# An antibody interface with a fungal TUDOR protein

This site posed a problem of mixed chemistry: acidic and basic side chains lay among backbone groups and small nonpolar patches, so a binder had to pair charges and hydrogen bonds as well as cover surface. The target was the hypervirulence associated protein TUDOR domain-containing protein of Talaromyces marneffei, possibly a single domain of it. All structures and binding outcomes here were computed, not measured.

Target sequence: MPQYKVNDSVRYKPVGGPQSHTSETVGVIKEVLTSPGNLTGRQVQASAENPRYEIENSHTHKRTAIKESNIIEHC

Starting antibody Fv: VH: QVQLVESGAEVKKPGSSVKVSCKASGGSLDRLIISWVRQAPGRGLEWMGRFLVNWDRGNYAQNFPGRVTITADKSTSTVYMELRSLTSDDTAVYYCARHFASSYFDVWGQGTMVTVSS VL: AIRMTQSPSTLSASVGDRVTITCRASQTFTDYAAWYQQKPGKAPKLLIYDMSKLESGVPSRFSGSGSGTEFTLTISSLQPDDFATYYCQQRKGSRLRTFGQGTRLEIK

Co-folded model of the target and the binder:
């Protein structure tokens, strides 16, 4: 079950894992996949247990495919 | 199916601290987020703060300035809430609760009564 | 800060009645409203999340709705098990989770 939904504002790490010291940023969820499909022109794997999110970065407006494990919190 | 079991009741004197534990077991513990919510006798629910176990990060309510620390021990799946500088106004049942959809509380501990009296 | 006000504070009703509890927020919220049921000596139990979605195992006589700054919990036909205190909840960002003051539902 996805923890986030379309139009949620979230804090997330676009690269790296929870333990990394890489940059955090904020964005808005534009799409949620719970099965394999296309995000940002790329084929991505997804399941109900491991959903994938298309997130539009609030500063750059670029969209990327993000794993749920890289989303920190609602903001 | 996740269950939360809290430590036992406490009687404390004003000015001291209390540390309540919340052990999570069962089900998937991935991306565990635990909040602490208290309830004074005959009163409503008051959110105190939360801990994002995967991110080793806490968020705290503004009405507990500097008095609350929430920590976790991943090896035992246990989250701790410490409340410092106790007064009689801190007498309450303290619940831990698991976040659902990052926002709601679907699994609750049984509650820990903390009584602050001289 | 978001203030949450429930009405009524106490509601007396009979088995079979349709009851409605209202929660008003001081600011417009998104779809992050929830309702909890609490019985004496027990932890709260989640009933409704995302304004209107029913938690697993909750009877279909419970429903939620709302928009803007107001949202409601409705019990279509009150049962003996439903006499309890009900709390609404909203969140904003990472640091604000606010409960209403509670509505105690009593047998008439």
């Amino acid at each position: 079950m996805p923890q986030y939904k379309v139009n949620d504002s979230v804090r997330y790490k676009p690269v790296g894992g929870p333990q990394s010291h890489t940059s955090e940023t904020v964005g808005v969820i534009k799409e949620v996949l719970t099965s394999p499909g296309n995000l940002t022109g790329r084929q991505v794997q997804a399941s109900a247990e491991n959903p994938r999110y298309e997130i539009e970065n609030s500063h750059t407006h670029k969209r990327t495919a993000i794993k749920e494990s890289n989303i920190i919190e609602h903001c | 199916q996740v269950q939360l079991v809290e430590s036992g009741a406490e009687v404390k004197k004003p000015g001291s601290s209390v540390k309540v534990s919340c052990k999570a077991s069962g089900g998937s513990l991935d991306r565990l987020i635990i909040s602490w919510v208290r309830q004074a006798p005959g009163r409503g629910l008051e959110w105190m703060g939360r801990f994002l176990v995967n991110w080793d990060r806490g968020n705290y309510a503004q009405n507990f300035p500097g008095r609350v620390t929430i920590t976790a021990d991943k090896s035992t799946s246990t989250v701790y809430m410490e409340l410092r500088s106790l007064t009689s106004d801190d007498t309450a049942v303290y619940y831990c609760a698991r976040h659902f959809a990052s926002s709601y509380f679907d699994v609750w501990g049984q509650g820990t009564m903390v009584t602050v009296s001289s | 800060a978001i203030r949450m006000t429930q009405s009524p504070s106490t509601l007396s009703a009979s088995v079979g009645d349709r009851v409605t509890i209202t929660c008003r927020a001081s600011q417009t919220f998104t779809d992050y409203a929830a309702w909890y049921q609490q019985k004496p000596g027990k932890a709260p139990k989640l009933l409704i999340y995302d304004m209107s979605k029913l938690e697993s195992g909750v009877p279909s006589r419970f429903s939620g709705s709302g928009s803007g700054t107001e949202f409601t919990l409705t019990i279509s036909s009150l049962q003996p098990d439903d006499f309890a205190t009900y709390y609404c909840q909203q969140r904003k960002g990472s640091r604000l989770r606010t409960f209403g003051q509670g509505t105690r539902l009593e047998i008439k």

Binder residues carry HC (heavy chain) or LC (light chain), and unprefixed residues belong to the target. Numbering is sequential along each chain, not by an antibody scheme.

Initially, HC Trp55 lay against Lys13, Pro18, Asn70 and Ile72, while LC Tyr32 hydrogen-bonded to Asp8. Salt bridges joined HC Arg31 to Glu68, HC Arg50 to Glu73, HC Arg57 to Glu24 and LC Asp50 to Lys5. Each candidate was built on and compared with the baseline, the best design up to then.

## The His74 strand and the Pro18 patch

Candidate 1 changed HC serine 103 to glycine, LC aspartate 50 to lysine, LC arginine 91 to lysine and LC glycine 93 to phenylalanine. After these mutations, predicted affinity fell far below the baseline. No reliable binding geometry emerged. LC Lys50 may have turned the attraction to Lys5 into repulsion, but the other mutations, all near His74, could also have contributed.

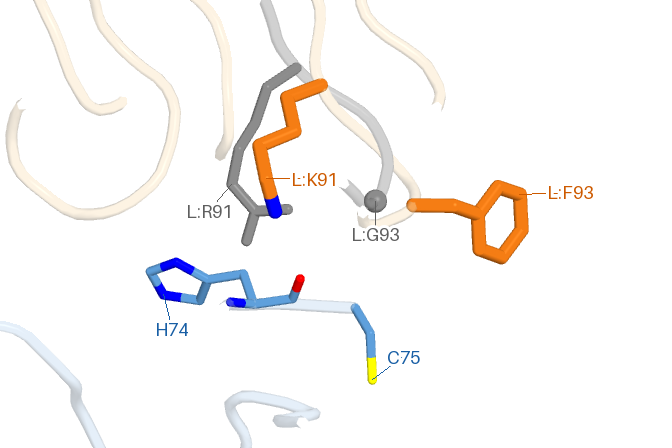
LC arginine 91 to lysine and LC glycine 93 to phenylalanine near His74 and Cys75, with old side chains gray, new ones orange and target residues blue. Each close-up shows one of several predicted models, with close polar atoms joined by dashes; the text goes by what most predictions agree on, which may be fewer bonds.

Candidate 2 changed HC leucine 52 to asparagine, HC asparagine 54 to leucine and LC alanine 33 to leucine. Following this, the complex was predicted to be more stable, and the design became the baseline. HC Asn52 exchanged packing on Ile72 for a hydrogen bond to its backbone, while HC Leu54 settled against Pro18 and Ser69. LC Leu33 made no lasting contact, and LC Tyr32 left His74. The swap plausibly gave both the amide and the nonpolar side chain more suitable partners.

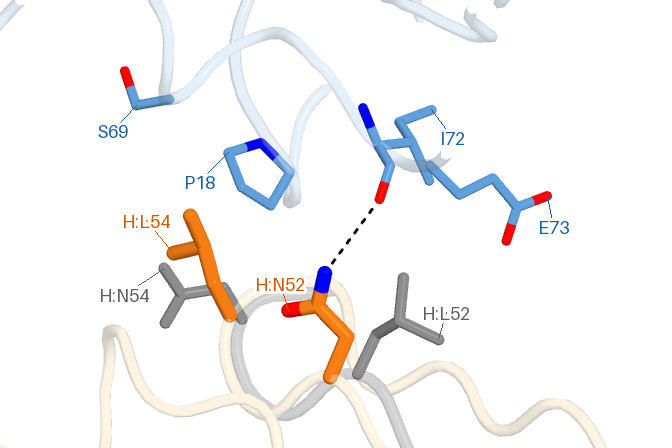
HC asparagine 54 to leucine and HC leucine 52 to asparagine, with Pro18, Ser69, Ile72 and Glu73.

## CDR-H3 and the target's N-terminus

Candidate 3 changed HC leucine 54 to isoleucine, HC alanine 101 to arginine and LC glycine 93 to serine. This variant showed far poorer predicted binding. It could not be placed with confidence, so contacts offered no explanation. Of the replaced residues, only HC Leu54 had packed firmly against the target.

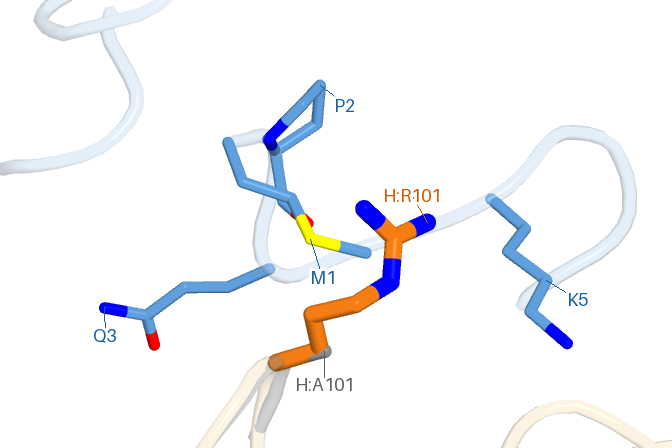
HC alanine 101 to arginine, laid onto the earlier design's pose, with Met1, Pro2, Gln3 and Lys5.

Candidate 4 changed HC alanine 101 to serine and LC glycine 93 to serine. The computed effect on binding was a reduction. HC Ser101 gained packing against Gln3, while LC Ser93 grazed Cys75 but no longer His74. Glycine's flexibility may have suited that light-chain loop, although neither mutation was tested alone.

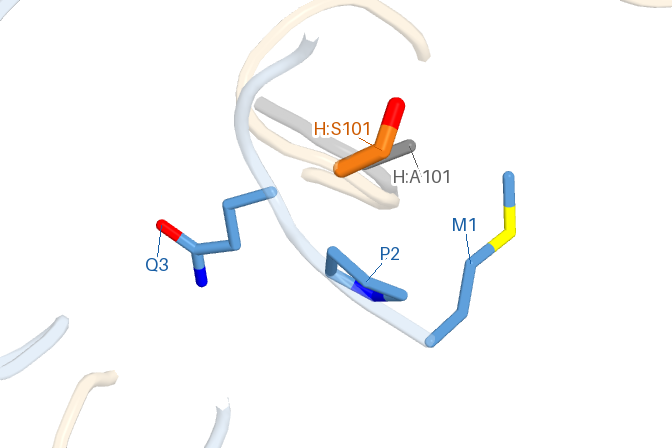
HC alanine 101 to serine beside Met1, Pro2 and Gln3.

## Around Glu24, Glu73 and Met1

Candidate 5 changed HC arginine 57 to tyrosine, HC phenylalanine 100 to tyrosine, LC tyrosine 32 to histidine and LC tyrosine 49 to phenylalanine. If these mutations were made, binding would be expected to suffer severely. The model found no convincing arrangement. HC Tyr57 could not reproduce arginine's salt bridges to Glu24 and Glu73, and the shorter LC His32 may have missed Asp8.

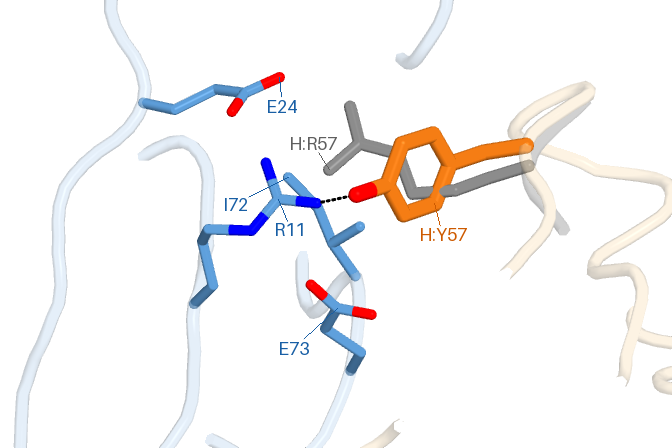
HC arginine 57 to tyrosine among Arg11, Glu24, Ile72 and Glu73.

Candidate 6 changed HC isoleucine 33 to leucine and HC arginine 57 to lysine. Afterward, the binder showed a loss in predicted affinity. HC Lys57 kept the Glu73 salt bridge and stayed near the like-charged Arg11, but lost Glu24 and Ile72. HC Leu33 only brushed Gln3, and HC Trp55 lost Gly17. Charge alone seemed unable to replace arginine's reach and broad guanidinium group.

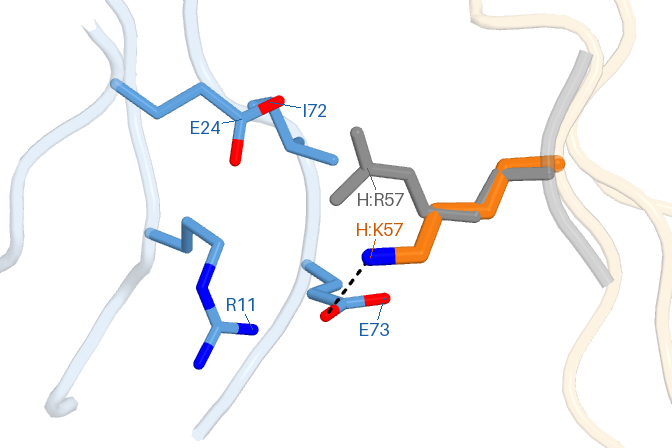
HC arginine 57 to lysine among Arg11, Glu24, Ile72 and Glu73.

Candidate 7 changed HC phenylalanine 100 to isoleucine and LC glutamate 55 to leucine. Following these mutations, the modelled complex was more stable, and both were carried forward. The contacts did not explain why: HC Ile100 gave up phenylalanine's packing on Met1, and LC position 55 had no steady target partner before or after.

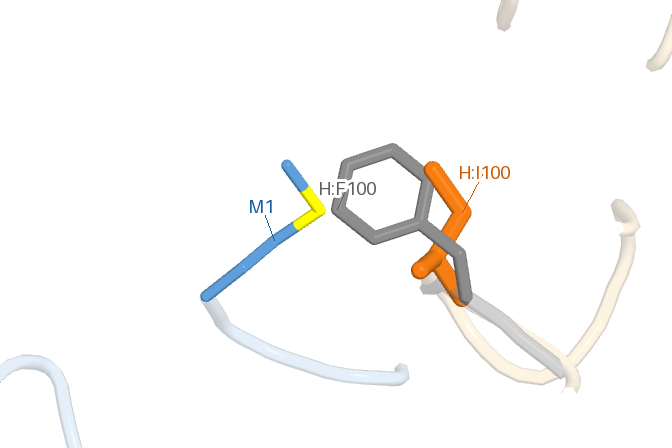
HC phenylalanine 100 to isoleucine beside Met1.

## The N-terminal backbone and the Ile72 surface

Candidate 8 changed HC valine 53 to isoleucine, HC alanine 101 to arginine, LC arginine 91 to glycine and LC leucine 96 to proline. The variant showed better predicted binding and became the baseline. Where alanine had only grazed the target, HC Arg101 lay against Met1 and Lys5, hydrogen-bonded to the backbone of Pro2 and Tyr4, and bonded to Gln3 through its own backbone. This network plausibly outweighed the His74 hydrogen bond lost with LC Arg91, though no mutation was isolated. HC Ile53 and LC Pro96 stayed off the target. Since candidate 3 also carried HC Arg101, any benefit apparently depended on context.

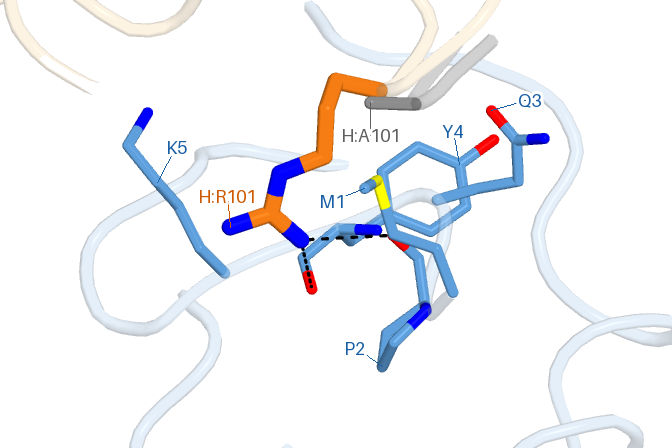
HC alanine 101 to arginine along Met1, Pro2, Gln3, Tyr4 and Lys5.

Candidate 9 changed HC asparagine 52 to arginine, HC tryptophan 55 to tyrosine, HC serine 103 to aspartate and LC glycine 93 to alanine. Judged against the baseline, the predicted effect was reduced binding. HC Arg52 added a hydrogen bond to the Ile71 backbone, and HC Asp103 bonded to His74. However, HC Tyr55 lost Gly17, Asn70 and Ile71, and the backbones of LC Ala93 and LC Ser94 released His74. The smaller ring and lost backbone pairing may have outweighed the additions.

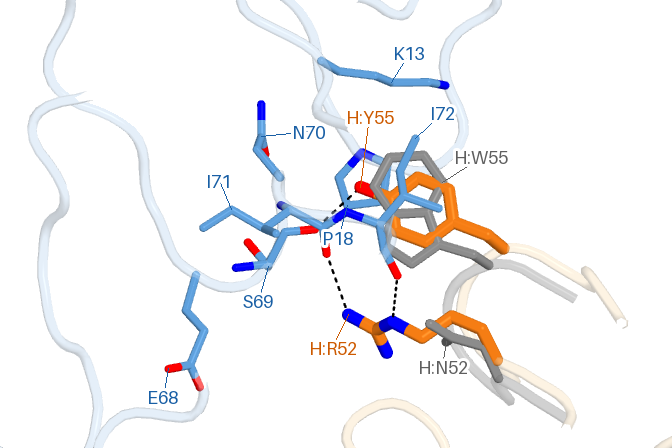
HC tryptophan 55 to tyrosine and HC asparagine 52 to arginine, with Lys13, Pro18 and Glu68 through Ile72.

## The Asp8, Pro18 and Glu68 regions

Candidate 10 changed HC serine 103 to glycine, LC tyrosine 32 to histidine and LC tyrosine 49 to phenylalanine. Were they made, these mutations would be expected to compromise binding greatly. LC His32 lost both Asp8 and His74, and HC Gly103 made no steady contact, whereas LC Phe49 retained Met1. Losing LC Tyr32 seemed the likeliest cause.

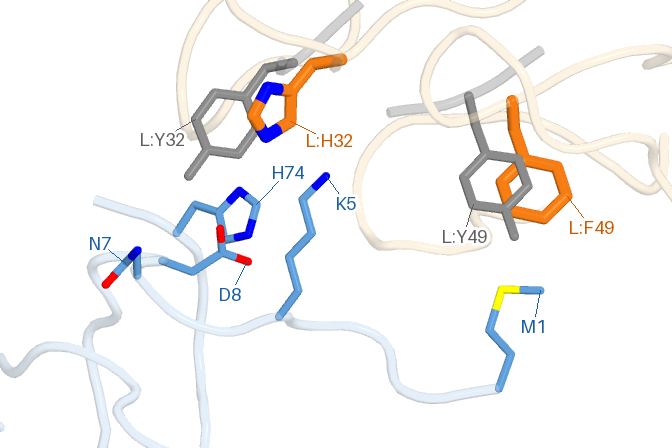
LC tyrosine 32 to histidine and LC tyrosine 49 to phenylalanine, with Met1, Lys5, Asn7, Asp8 and His74.

Candidate 11 changed HC leucine 54 to phenylalanine and HC tryptophan 55 to methionine. After this pair, predicted affinity dropped steeply. HC Phe54 preserved leucine's packing partners, but HC Met55 lost Lys13, Gly17 and Ile71, including the bond to Ile71's backbone. A flexible thioether probably could not replace the indole's broad face and NH donor.

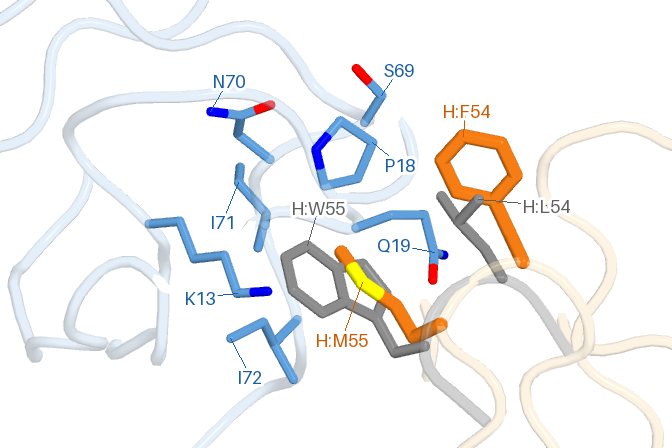
HC tryptophan 55 to methionine and HC leucine 54 to phenylalanine, with Lys13, Pro18, Gln19 and Ser69 through Ile72.

Candidate 12 changed HC arginine 31 to serine and LC tyrosine 32 to threonine. The resulting complex was predicted to be far less stable. No trustworthy pose was found. HC Arg31 had paired with Glu68 and hydrogen-bonded to Asn50 and the Glu49 backbone, while LC Tyr32 had held Asp8. Both replacements were probably too short to reach those partners.

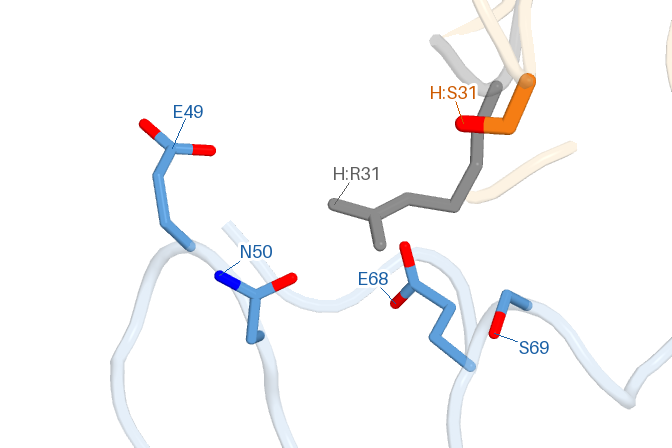
HC arginine 31 to serine, laid onto the earlier design's pose, with Glu49, Asn50, Glu68 and Ser69.

## CDR-H3 between Gln3 and His74

Candidate 13 changed HC asparagine 59 to methionine, HC arginine 101 to asparagine and HC serine 103 to lysine. This variant showed much poorer computed binding. HC Asn101 still engaged Gln3 and Tyr4 but lost Met1, Pro2 and Lys5, and HC Met59 found no partner. A new salt bridge from HC Lys103 to Asp8 apparently could not compensate.

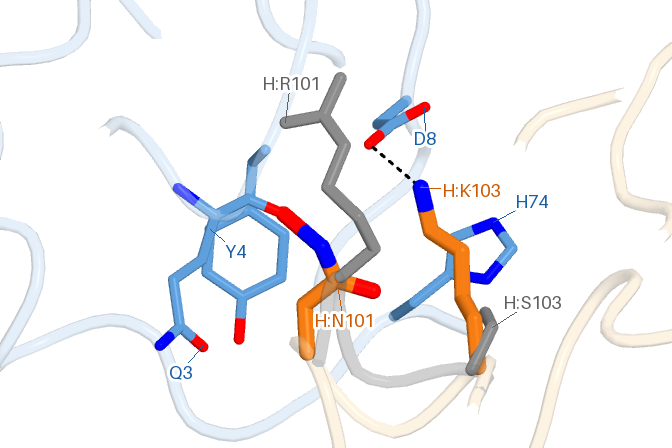
HC arginine 101 to asparagine and HC serine 103 to lysine, with the old binder laid onto the new pose, near Gln3, Tyr4, Asp8 and His74.

Candidate 14 changed HC arginine 57 to phenylalanine, HC arginine 101 to methionine, HC serine 102 to methionine and HC serine 103 to tyrosine. The predicted effect on binding was a large reduction. HC Phe57 lost the Glu24 salt bridge, and HC Met101 kept Met1 but could not bond to the Pro2 and Tyr4 backbone. HC Met102 added packing on Gln3 and HC Tyr103 bonded to Asp8, but the arginines' polar contacts probably mattered more.

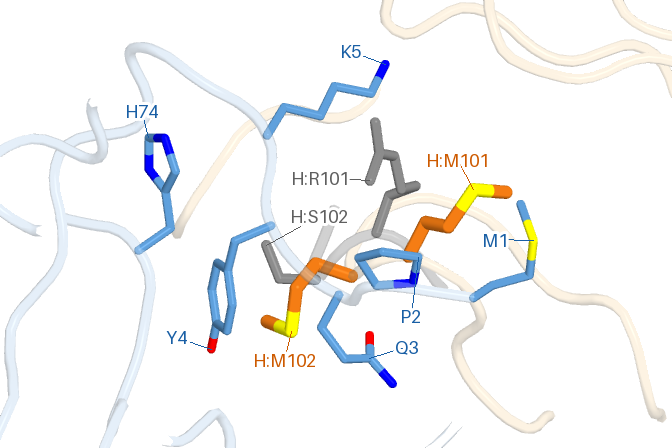
HC arginine 101 to methionine and HC serine 102 to methionine, with Met1 through Lys5 and His74.

## His74 and the target's acidic side chains

Candidate 15 changed HC arginine 50 to glutamate and LC tyrosine 32 to tryptophan. If both were made, binding would be expected to weaken. HC Glu50 lost a marginal contact with Glu73. LC Trp32 still covered His74 but dropped the Asp8 hydrogen bond, and the backbone bonds from CDR-L3 to His74 disappeared. An aromatic ring alone seemed insufficient here.

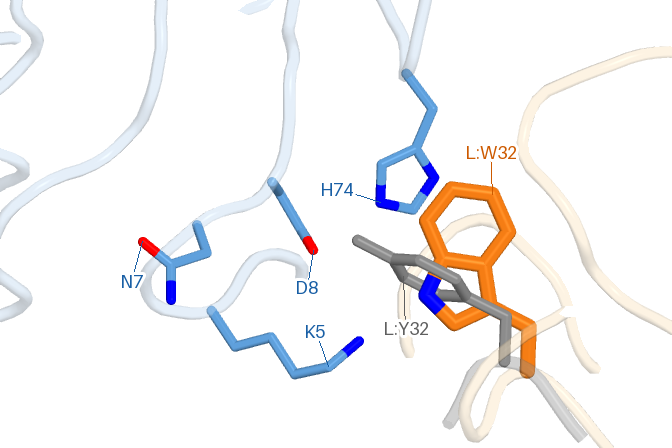
LC tyrosine 32 to tryptophan beside Lys5, Asn7, Asp8 and His74.

Candidate 16 changed HC histidine 99 to asparagine, HC serine 103 to glutamine and LC lysine 53 to glutamate. After these mutations, the binder lost predicted affinity. HC Gln103 packed against His74, perhaps displacing LC Tyr32, which lost that contact. The salt bridge from LC Asp50 to Lys5 also broke. HC Asn99 and LC Glu53, like their predecessors, made little or no contact.

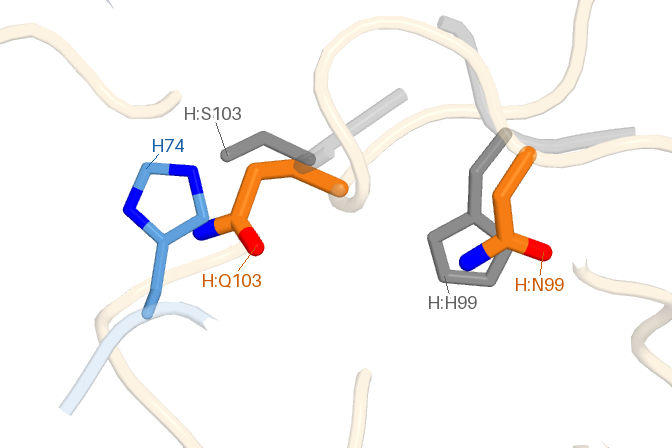
HC serine 103 to glutamine and HC histidine 99 to asparagine, with His74.

Candidate 17 changed HC arginine 31 to serine, HC arginine 57 to asparagine and HC histidine 99 to tyrosine. Following these mutations, the modelled complex was much less stable. HC Ser31 lost the whole network around Glu68, HC Asn57 lost Glu24, and HC Tyr99 only skimmed Gln3. Removing the partners of both glutamates was the likely cost.

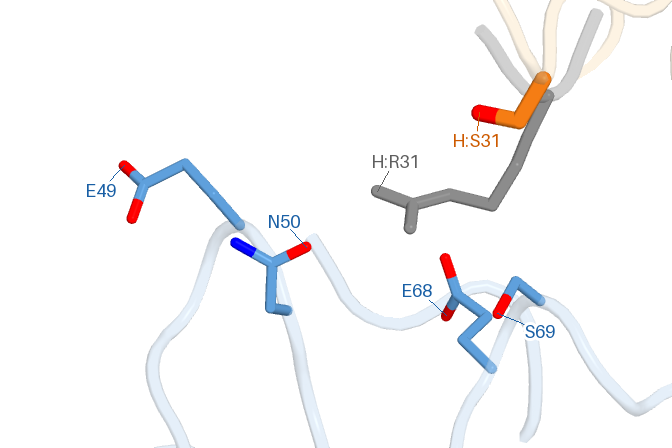
HC arginine 31 to serine beside Glu49, Asn50, Glu68 and Ser69.

## The whole interface

The best design was candidate 8, which also carried the mutations of candidates 2 and 7. It was predicted to bind far better than the start, with a confidently modelled interface in which HC Ile100 now packed against Met1.

Final sequence: VH: QVQLVESGAEVKKPGSSVKVSCKASGGSLDRLIISWVRQAPGRGLEWMGRFNILWDRGNYAQNFPGRVTITADKSTSTVYMELRSLTSDDTAVYYCARHIRSSYFDVWGQGTMVTVSS VL: AIRMTQSPSTLSASVGDRVTITCRASQTFTDYLAWYQQKPGKAPKLLIYDMSKLLSGVPSRFSGSGSGTEFTLTISSLQPDDFATYYCQQGKGSRPRTFGQGTRLEIK

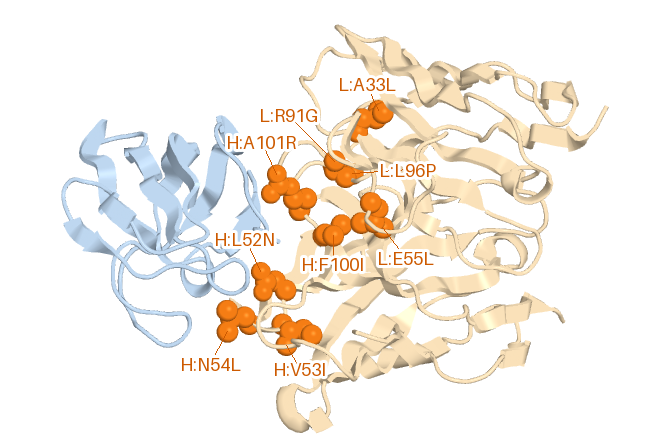
The final complex, with the target pale blue, the binder pale orange and side chains that differ from the start as orange spheres.

The predictions favored arginine at HC 31 for Glu68, at HC 57 for Glu24 and at HC 101 for the N-terminal backbone. Around Pro18 and Ile72, they favored an amide at HC 52, leucine at HC 54 and tryptophan's broad, hydrogen-bonding ring at HC 55. On the light chain, they preferred LC Tyr32 spanning Asp8 and His74, LC Asp31 and LC Asp50 facing Lys5, and LC Gly93 and LC Ser94 offering backbone bonds to His74.

Because mutations came in groups, these preferences remained inferences. The predictions argued against replacing those arginines, shrinking HC Trp55, substituting LC Tyr32, putting positive charge opposite Lys5, or enlarging LC Gly93 or HC Ser103, even where the new side chain added a contact of its own.